# Side-chain replacements in a nanobody against a DUF1330 domain-containing protein

Target, a DUF1330 domain-containing protein from Gammaproteobacteria: MAAYAIVDVHIFDIADYLDYQQALGPLLREAGARYLARGGEFEVFAGHMQPERLIILEFPSHDRLRQFFQGDDYQALLPQQEACCRACVIGVSGLPEPTLP

Starting nanobody, numbered sequentially along its chain: EVQLVESGGGLVQPGGSLRLSCAASGRIFNVEFMGWYRQAPGKGRELVAGIFIPTNTKGYADSVKGRFTISRDNAKNTLYLQMNSLRPEDTAVYYCAFIFDFDGWPADEPRIYWGQGTLVTVSS

Predicted starting complex, target first:
């Protein structure tokens, strides 16, 4: 079953963020992740959430998602990430593939 | 393929103004970021100003804040850099750059496209 990383990013250094993105991209690709949304327009229809830049990543499984975010390669990027932005990252398991009636 | 063409560079006295333009043509889907970079002689290329798309979040290098303004014209696919209160240290070749979403881009093509550059010289 697929799993999803939901990310909200507040960027305070655009140049460093671009460098971080370039370092992050190959690691995501090797983990089998793909972007479902990356910095698209958003609307808050209810509640008090104040997102800034929303990202949704699909991973092949929750285990693969966990291995990526707990893995040495991602952890090694955290100082670079923290120099450019604040990120909230949550992982959630997807539903089983639906069967059509 | 994307083609970026910069214009508006030239020779100007300190305190003067220039407006750079970058016209984009070709395949311009999935653009995530548009920016102006510069490279002075003997120095590395540095980001001067940029815009994230679609939110239009802008950022500037500290050395140009308050003097430079980045903007874009969606109808013409054109990126601008208004440079005011120019100083000799602003002398450089200025490059336009577009960054595309990697997921929609072939692995053997660059995610970033550069123009050929336009020279800005600030000298009395």
């Amino acid at each position: 079953m697929a799993a999803y990383a939901i990310v909200d990013v507040h960027i305070f250094d655009i140049a460093d963020y671009l460098d971080y993105q370039q370092a992050l991209g190959p690691l995501l690709r090797e983990a089998g992740a793909r972007y479902l949304a990356r910095g698209g327009e958003f609307e808050v229809f209810a509640g008090h959430m104040q997102p800034e830049r929303l990202i949704i990543l699909e991973f092949p499984s929750h285990d693969r998602l966990r291995q990526f975010f707990q893995g040495d390669d991602y952890q090694a990027l955290l100082p670079q990430q923290e120099a450019c932005c604040r990120a909230c990252v949550i992982g959630v398991s997807g539903l089983p593939e639906p069967t059509l009636p | 393929e994307v083609q970026l063409v910069e214009s508006g560079g030239g020779l100007v006295q300190p305190g003067g103004s220039l407006r750079l333009s970058c016209a984009a043509s070709g395949r311009i889907f999935n653009v995530e970021f548009m920016g102006w970079y510069r490279q002075a002689p003997g120095k590395g290329r540095e980001l001067v100003a940029g815009i994230f798309i679609p939110t239009n979040t802008k950022g500037y290098a500290d050395s140009v804040k308050g003097r430079f303004t980045i903007s874009r014209d969606n109808a013409k696919n054109t990126l601008y850099l208004q440079m005011n209160s120019l100083r000799p240290e602003d002398t450089a070749v200025y490059y336009c750059a577009f960054i595309f979403d990697f997921d929609g881009w072939p692995a053997d093509e660059p995610r970033i496209y550069w123009g050929q550059g336009t020279l800005v010289t600030v000298s009395s």

All structures and binding outcomes here are computer predictions, not measurements.

## 1. W105Y

Replacing W105 in CDR3 with tyrosine is computed to be neutral. The tryptophan has no stable contact with the target in the starting model, and the variant cannot be placed with confidence, so the contacts offer no explanation. The starting nanobody remains the working design.

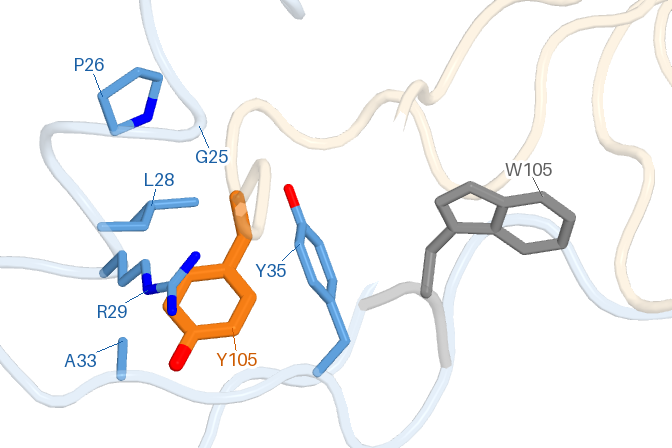
W105Y overlaid on the earlier pose, with the old side chain gray, the new one orange, and target residues including L28, R29 and Y35 blue. Here and below, any dashes link polar atoms that lie close in one sampled model; the text goes by what most predictions agree on, which may be fewer bonds.

## 2. F102L

The CDR3 replacement F102L is computed to be unfavorable and is not kept. The phenylalanine only grazes target R29 and R38. Leucine keeps the position hydrophobic without the ring, but the variant has no reliable pose from which to trace the decline.

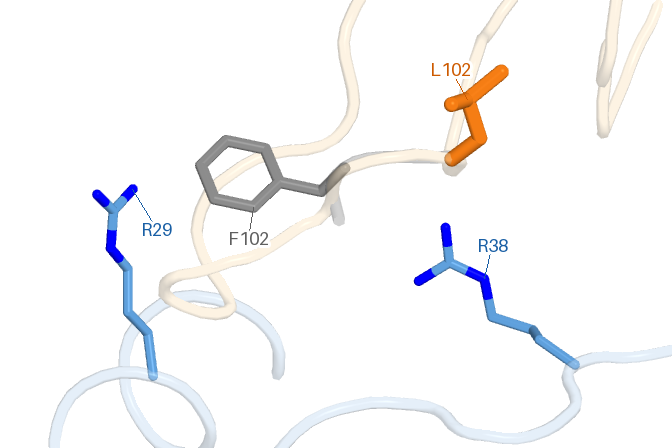
F102L overlaid on the earlier pose, near target R29 and R38.

## 3. T57I

In CDR2, T57I is computed to be strongly favorable. Threonine makes only marginal contact with target I14, whereas isoleucine packs against E52 in a target loop. Elsewhere, binder D103 gains a salt bridge to target R38, and binder E32 loses one to target R53.

Isoleucine keeps the branched shape of threonine but is longer and lacks the hydroxyl, which may let it cover the nonpolar stem of the glutamate. This variant becomes the working design.

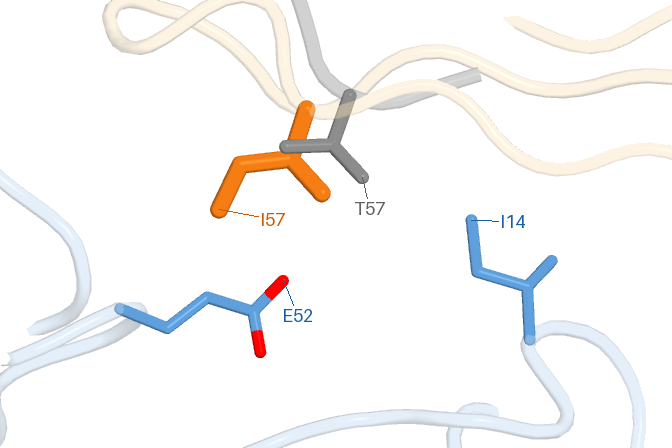
T57I with target I14 and E52.

## 4. F102N

F102N is computed to be favorable and is carried forward with T57I. In the working design, the phenylalanine lies against target L18. Asparagine makes no lasting contact, and the nanobody shifts on the target. Binder E32 gains a hydrogen bond to target Q21, packing against R38 and a salt bridge to R53, while binder D103 loses its packing on target Y35 and its salt bridge to R38.

The benefit may come from this rearrangement. Removing the ring is probably not enough, since leucine is unfavorable here, although that comparison predates T57I.

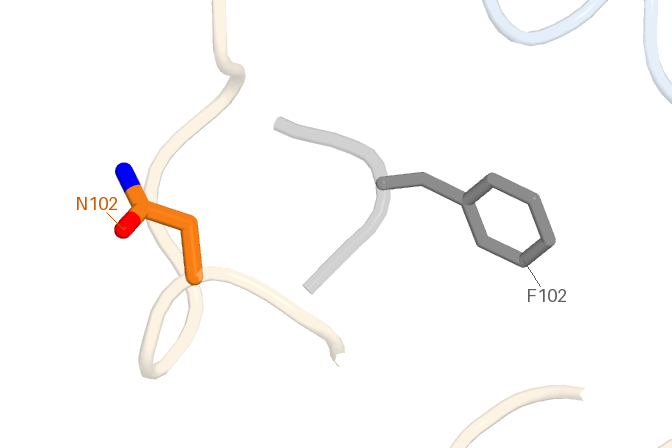
F102N, with the previous binder overlaid on the new pose and no target residue close enough to draw.

## 5. T55E

Glutamate in place of T55 in CDR2 is computed to be unfavorable. The threonine skims the target loop of G39, G40 and E41. Glutamate packs against target G39 and forms a salt bridge with R53, but binder P54 loses contact with target E41, and binder P106 with target R34.

The new ion pair may not repay the lost packing, or the cost of bringing a negative charge near target E41. T55 is retained.

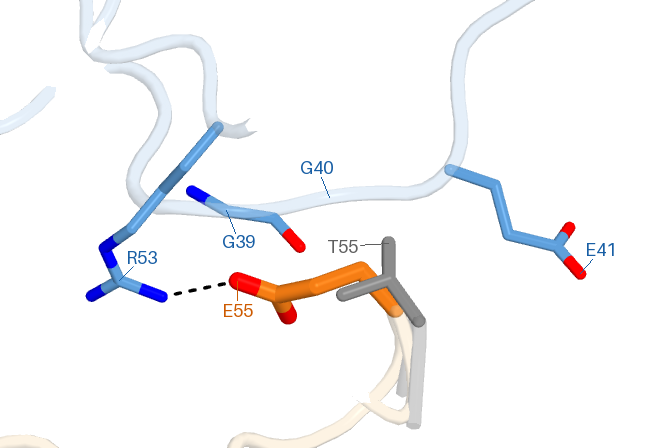
T55E with target G39, G40, E41 and R53.

## 6. R111E

The charge reversal R111E in CDR3 is computed to be neutral and is not adopted. Neither side chain holds a contact with the target, which probably explains the tolerance. Binder T55 picks up packing against target E41, with no net benefit.

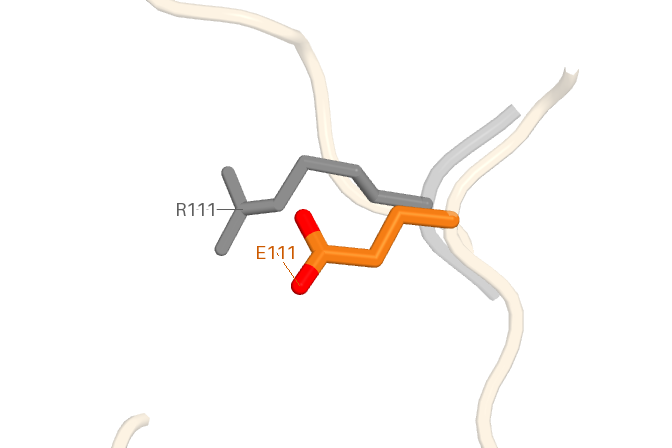
R111E, with no target residue close enough to draw.

## 7. P106Y

P106Y, also in CDR3, is computed to be neutral. The proline sits against a broad target patch formed by G25, L28, R29, A33, R34 and Y35, of which tyrosine packs only on R29. The backbone hydrogen bond between binder G104 and target Y35 also disappears, as does the packing of binder E32 on target R38.

The contacts do not explain why these losses cost so little. The working design keeps its proline.

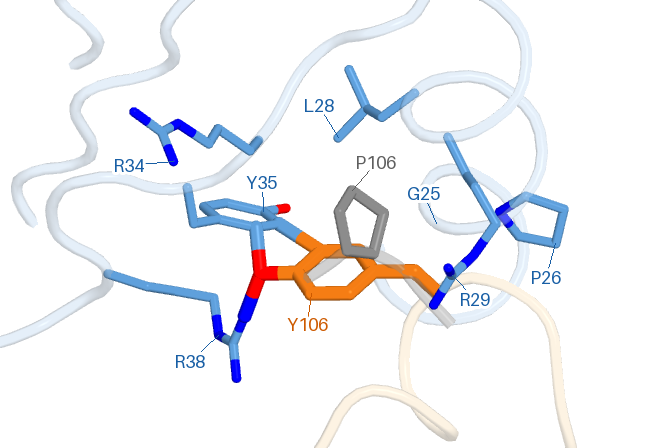
P106Y with nearby target residues, including G25, L28, R29, Y35 and R38.

## 8. P106L

With leucine at the same position, the replacement is again computed to be neutral. L106 preserves packing on target G25, L28 and Y35 and adds a backbone hydrogen bond to R29. Binder W105 trades target R34 for Q21 and R38, and binder G104 loses its backbone bond to target Y35.

CDR3 appears able to settle on this surface in several comparable ways. The working design is unchanged.

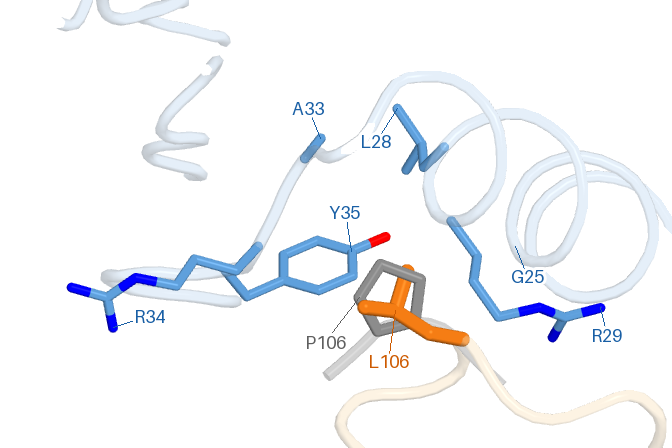
P106L with target G25, L28, R29, A33, R34 and Y35.

## 9. G50N

The CDR2 replacement G50N is computed to be strongly unfavorable. Glycine lies at the edge of contact with target I14, and the asparagine variant yields no dependable pose. A polar side chain may crowd this hydrophobic helix residue, though that remains an inference. G50 stays.

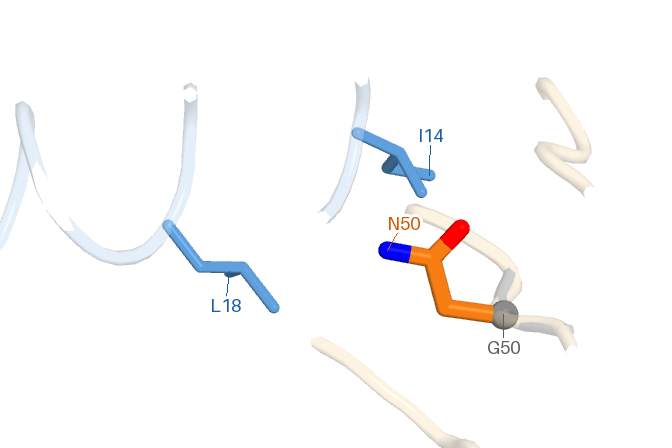
G50N overlaid on the earlier pose, near target I14 and L18.

## 10. I57F

Enlarging I57 to phenylalanine is computed to be unfavorable, so isoleucine is retained. In the current pose, it packs against target E52 and R53. The ring keeps E52 and reaches target I11, but gives up R53.

Taken with the threonine result, this suggests that the site suits a medium-sized, branched hydrophobic side chain better than a small polar or bulky aromatic one.

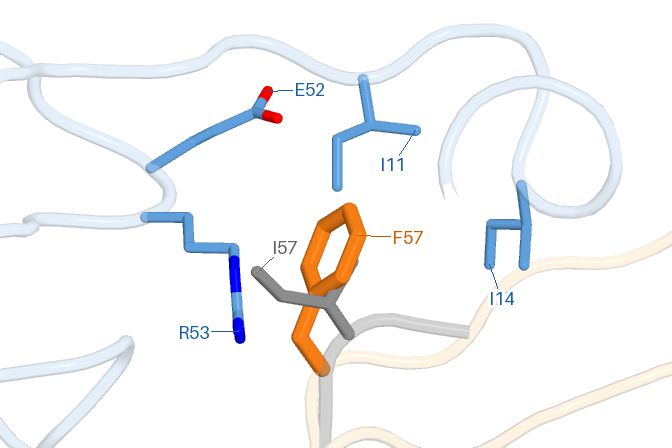
I57F with target I11, I14, E52 and R53.

## 11. F52W

F52W in CDR2 is computed to be strongly unfavorable. The phenylalanine nestles among target I11, I14, Y17, L18 and R53, a largely hydrophobic site where a helix meets the strands. Tryptophan keeps these partners except I14. Farther away, binder E32 loses its packing on target R38, binder G104 its backbone bond to target Y35, and binder P106 its contact with target G25.

The larger ring probably fits poorly and disturbs the seating of the other loops. F52 is kept.

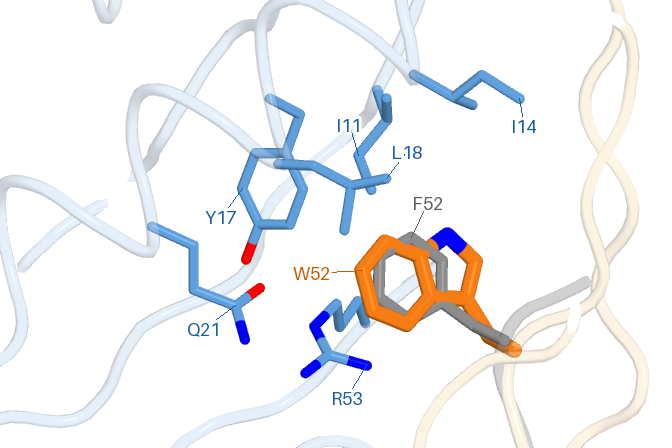
F52W with target I11, I14, Y17, L18, Q21 and R53.

## 12. I53N

At the next CDR2 position, I53N is computed to be neutral. Both isoleucine and asparagine merely brush target G39, so polarity seems to matter little at this peripheral site. The replacement is not carried forward.

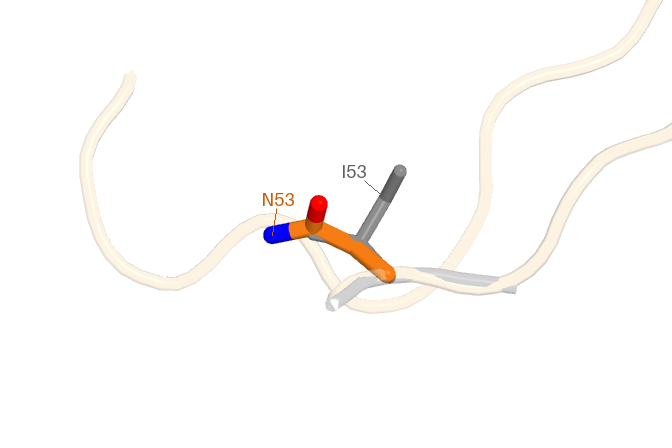
I53N, with no target residue close enough to draw.

## 13. I99P

Proline at position 99 of CDR3 is computed to be unfavorable. Isoleucine lightly touches target L18, while proline has no consistent contact. Binder W105 moves onto target L28, R29 and A33, binder P106 leaves L28 and R29, and binder G104 loses its backbone bond to target Y35.

Proline restricts the backbone and removes an amide hydrogen, so it may distort the base of the loop. I99 remains.

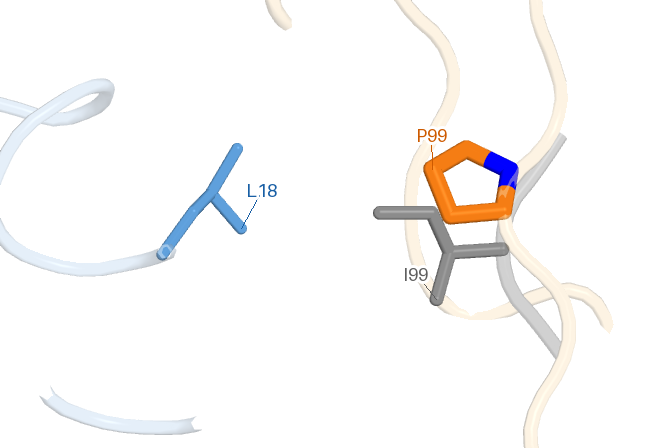
I99P with target L18.

## 14. P110D

The CDR3 replacement P110D is computed to be favorable and joins T57I and F102N in the working design. Proline packs against Q22 on a target helix, whereas aspartate has no persistent partner. Binder P106 also loses contact with target R34.

These lost contacts do not account for the improvement. Greater backbone freedom or an exposed, well-solvated charge could contribute.

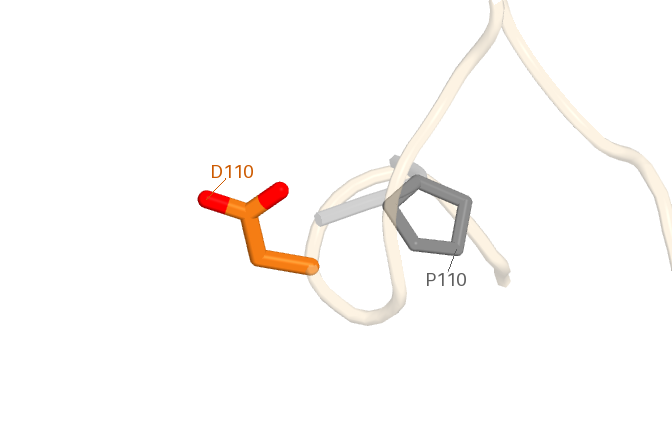
P110D, with the previous binder overlaid on the new pose and no target residue close enough to draw.

## 15. G59R

Introducing arginine at G59 in CDR2 is computed to be strongly unfavorable. Like binder G50, this glycine only just reaches target I14, and the variant cannot be positioned reliably. There is probably too little room for a long, charged side chain so near the target helix. The glycine is retained.

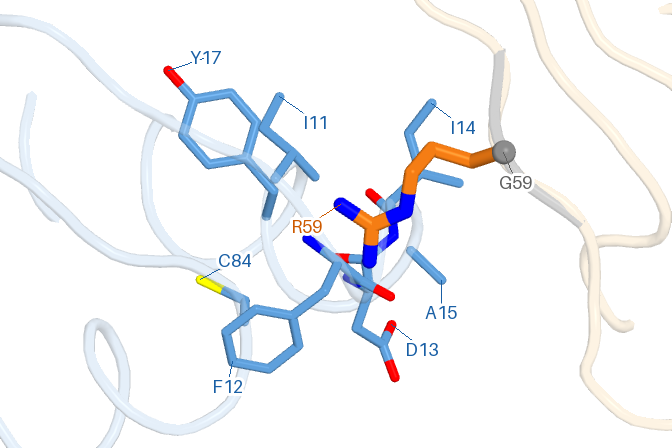
G59R overlaid on the earlier pose, near target residues including I11, D13, I14, A15 and Y17.

## 16. P106D

P106D is computed to be unfavorable and is not adopted. In the model of the current working design, the proline packs against target Q21, Y35 and R38. Aspartate leaves all three and makes only a glancing contact with target R29.

Since tyrosine and leucine are tolerated in an earlier background, the position may need nonpolar surface more than proline itself. Nearby target arginines do not make an acid beneficial here.

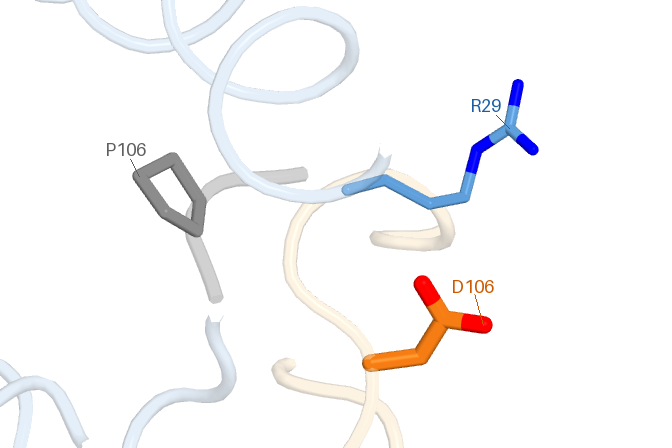
P106D near target R29, with the previous binder overlaid on the new pose.

## What the predictions favor against this target

The best design is T57I+F102N+P110D. It has a confidently modelled interface, and its predicted binding is far better than that of the starting nanobody.

Final sequence: EVQLVESGGGLVQPGGSLRLSCAASGRIFNVEFMGWYRQAPGKGRELVAGIFIPTNIKGYADSVKGRFTISRDNAKNTLYLQMNSLRPEDTAVYYCAFIFDNDGWPADEDRIYWGQGTLVTVSS

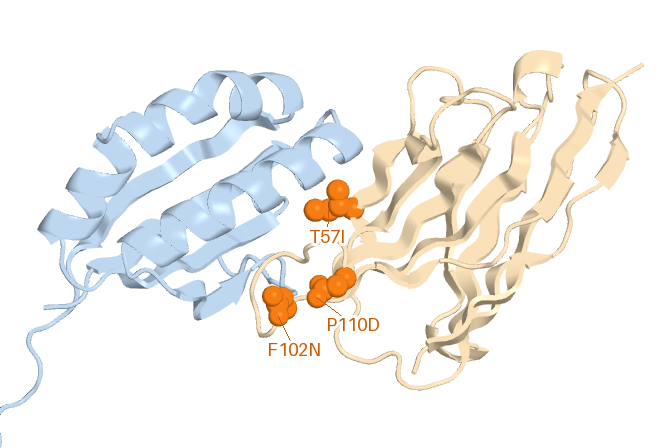
The whole final complex, with the target pale blue, the binder pale orange and the side chains that differ from the start shown as orange spheres.

The predictions favor close hydrophobic packing around target I14 and L18. Binder F52 fills the site bounded by target I11, I14, Y17, L18 and R53, while binder F33 covers I14 and L18, and framework L47 covers I14 and A15. Alongside them, binder I57 rests on target R53, and binder P54 on target G40 and E41.

A second region centers on target Y35 and R38. In the final model, binder W105 occupies the patch from target G25 to Y35 that P106 covers in earlier models, and P106 lies against target Q21, Y35 and R38. Binder G104 and W105 make backbone hydrogen bonds to target R38, and binder E32 in CDR1 adds a salt bridge to R38 and a hydrogen bond to target Q21. Of these contacting positions, 32, 33, 47, 54 and 104 are untested by replacement.

The preferred binder has phenylalanine at 52, isoleucine at 57, glycine at 50 and 59, and a side chain with nonpolar surface at 106. Asparagine at 102 and aspartate at 110 help without stable contacts of their own. The predictions argue against larger aromatic side chains at 52 and 57, added bulk at the two glycines beside target I14, proline at 99, leucine at 102, and acidic residues at 55 and 106.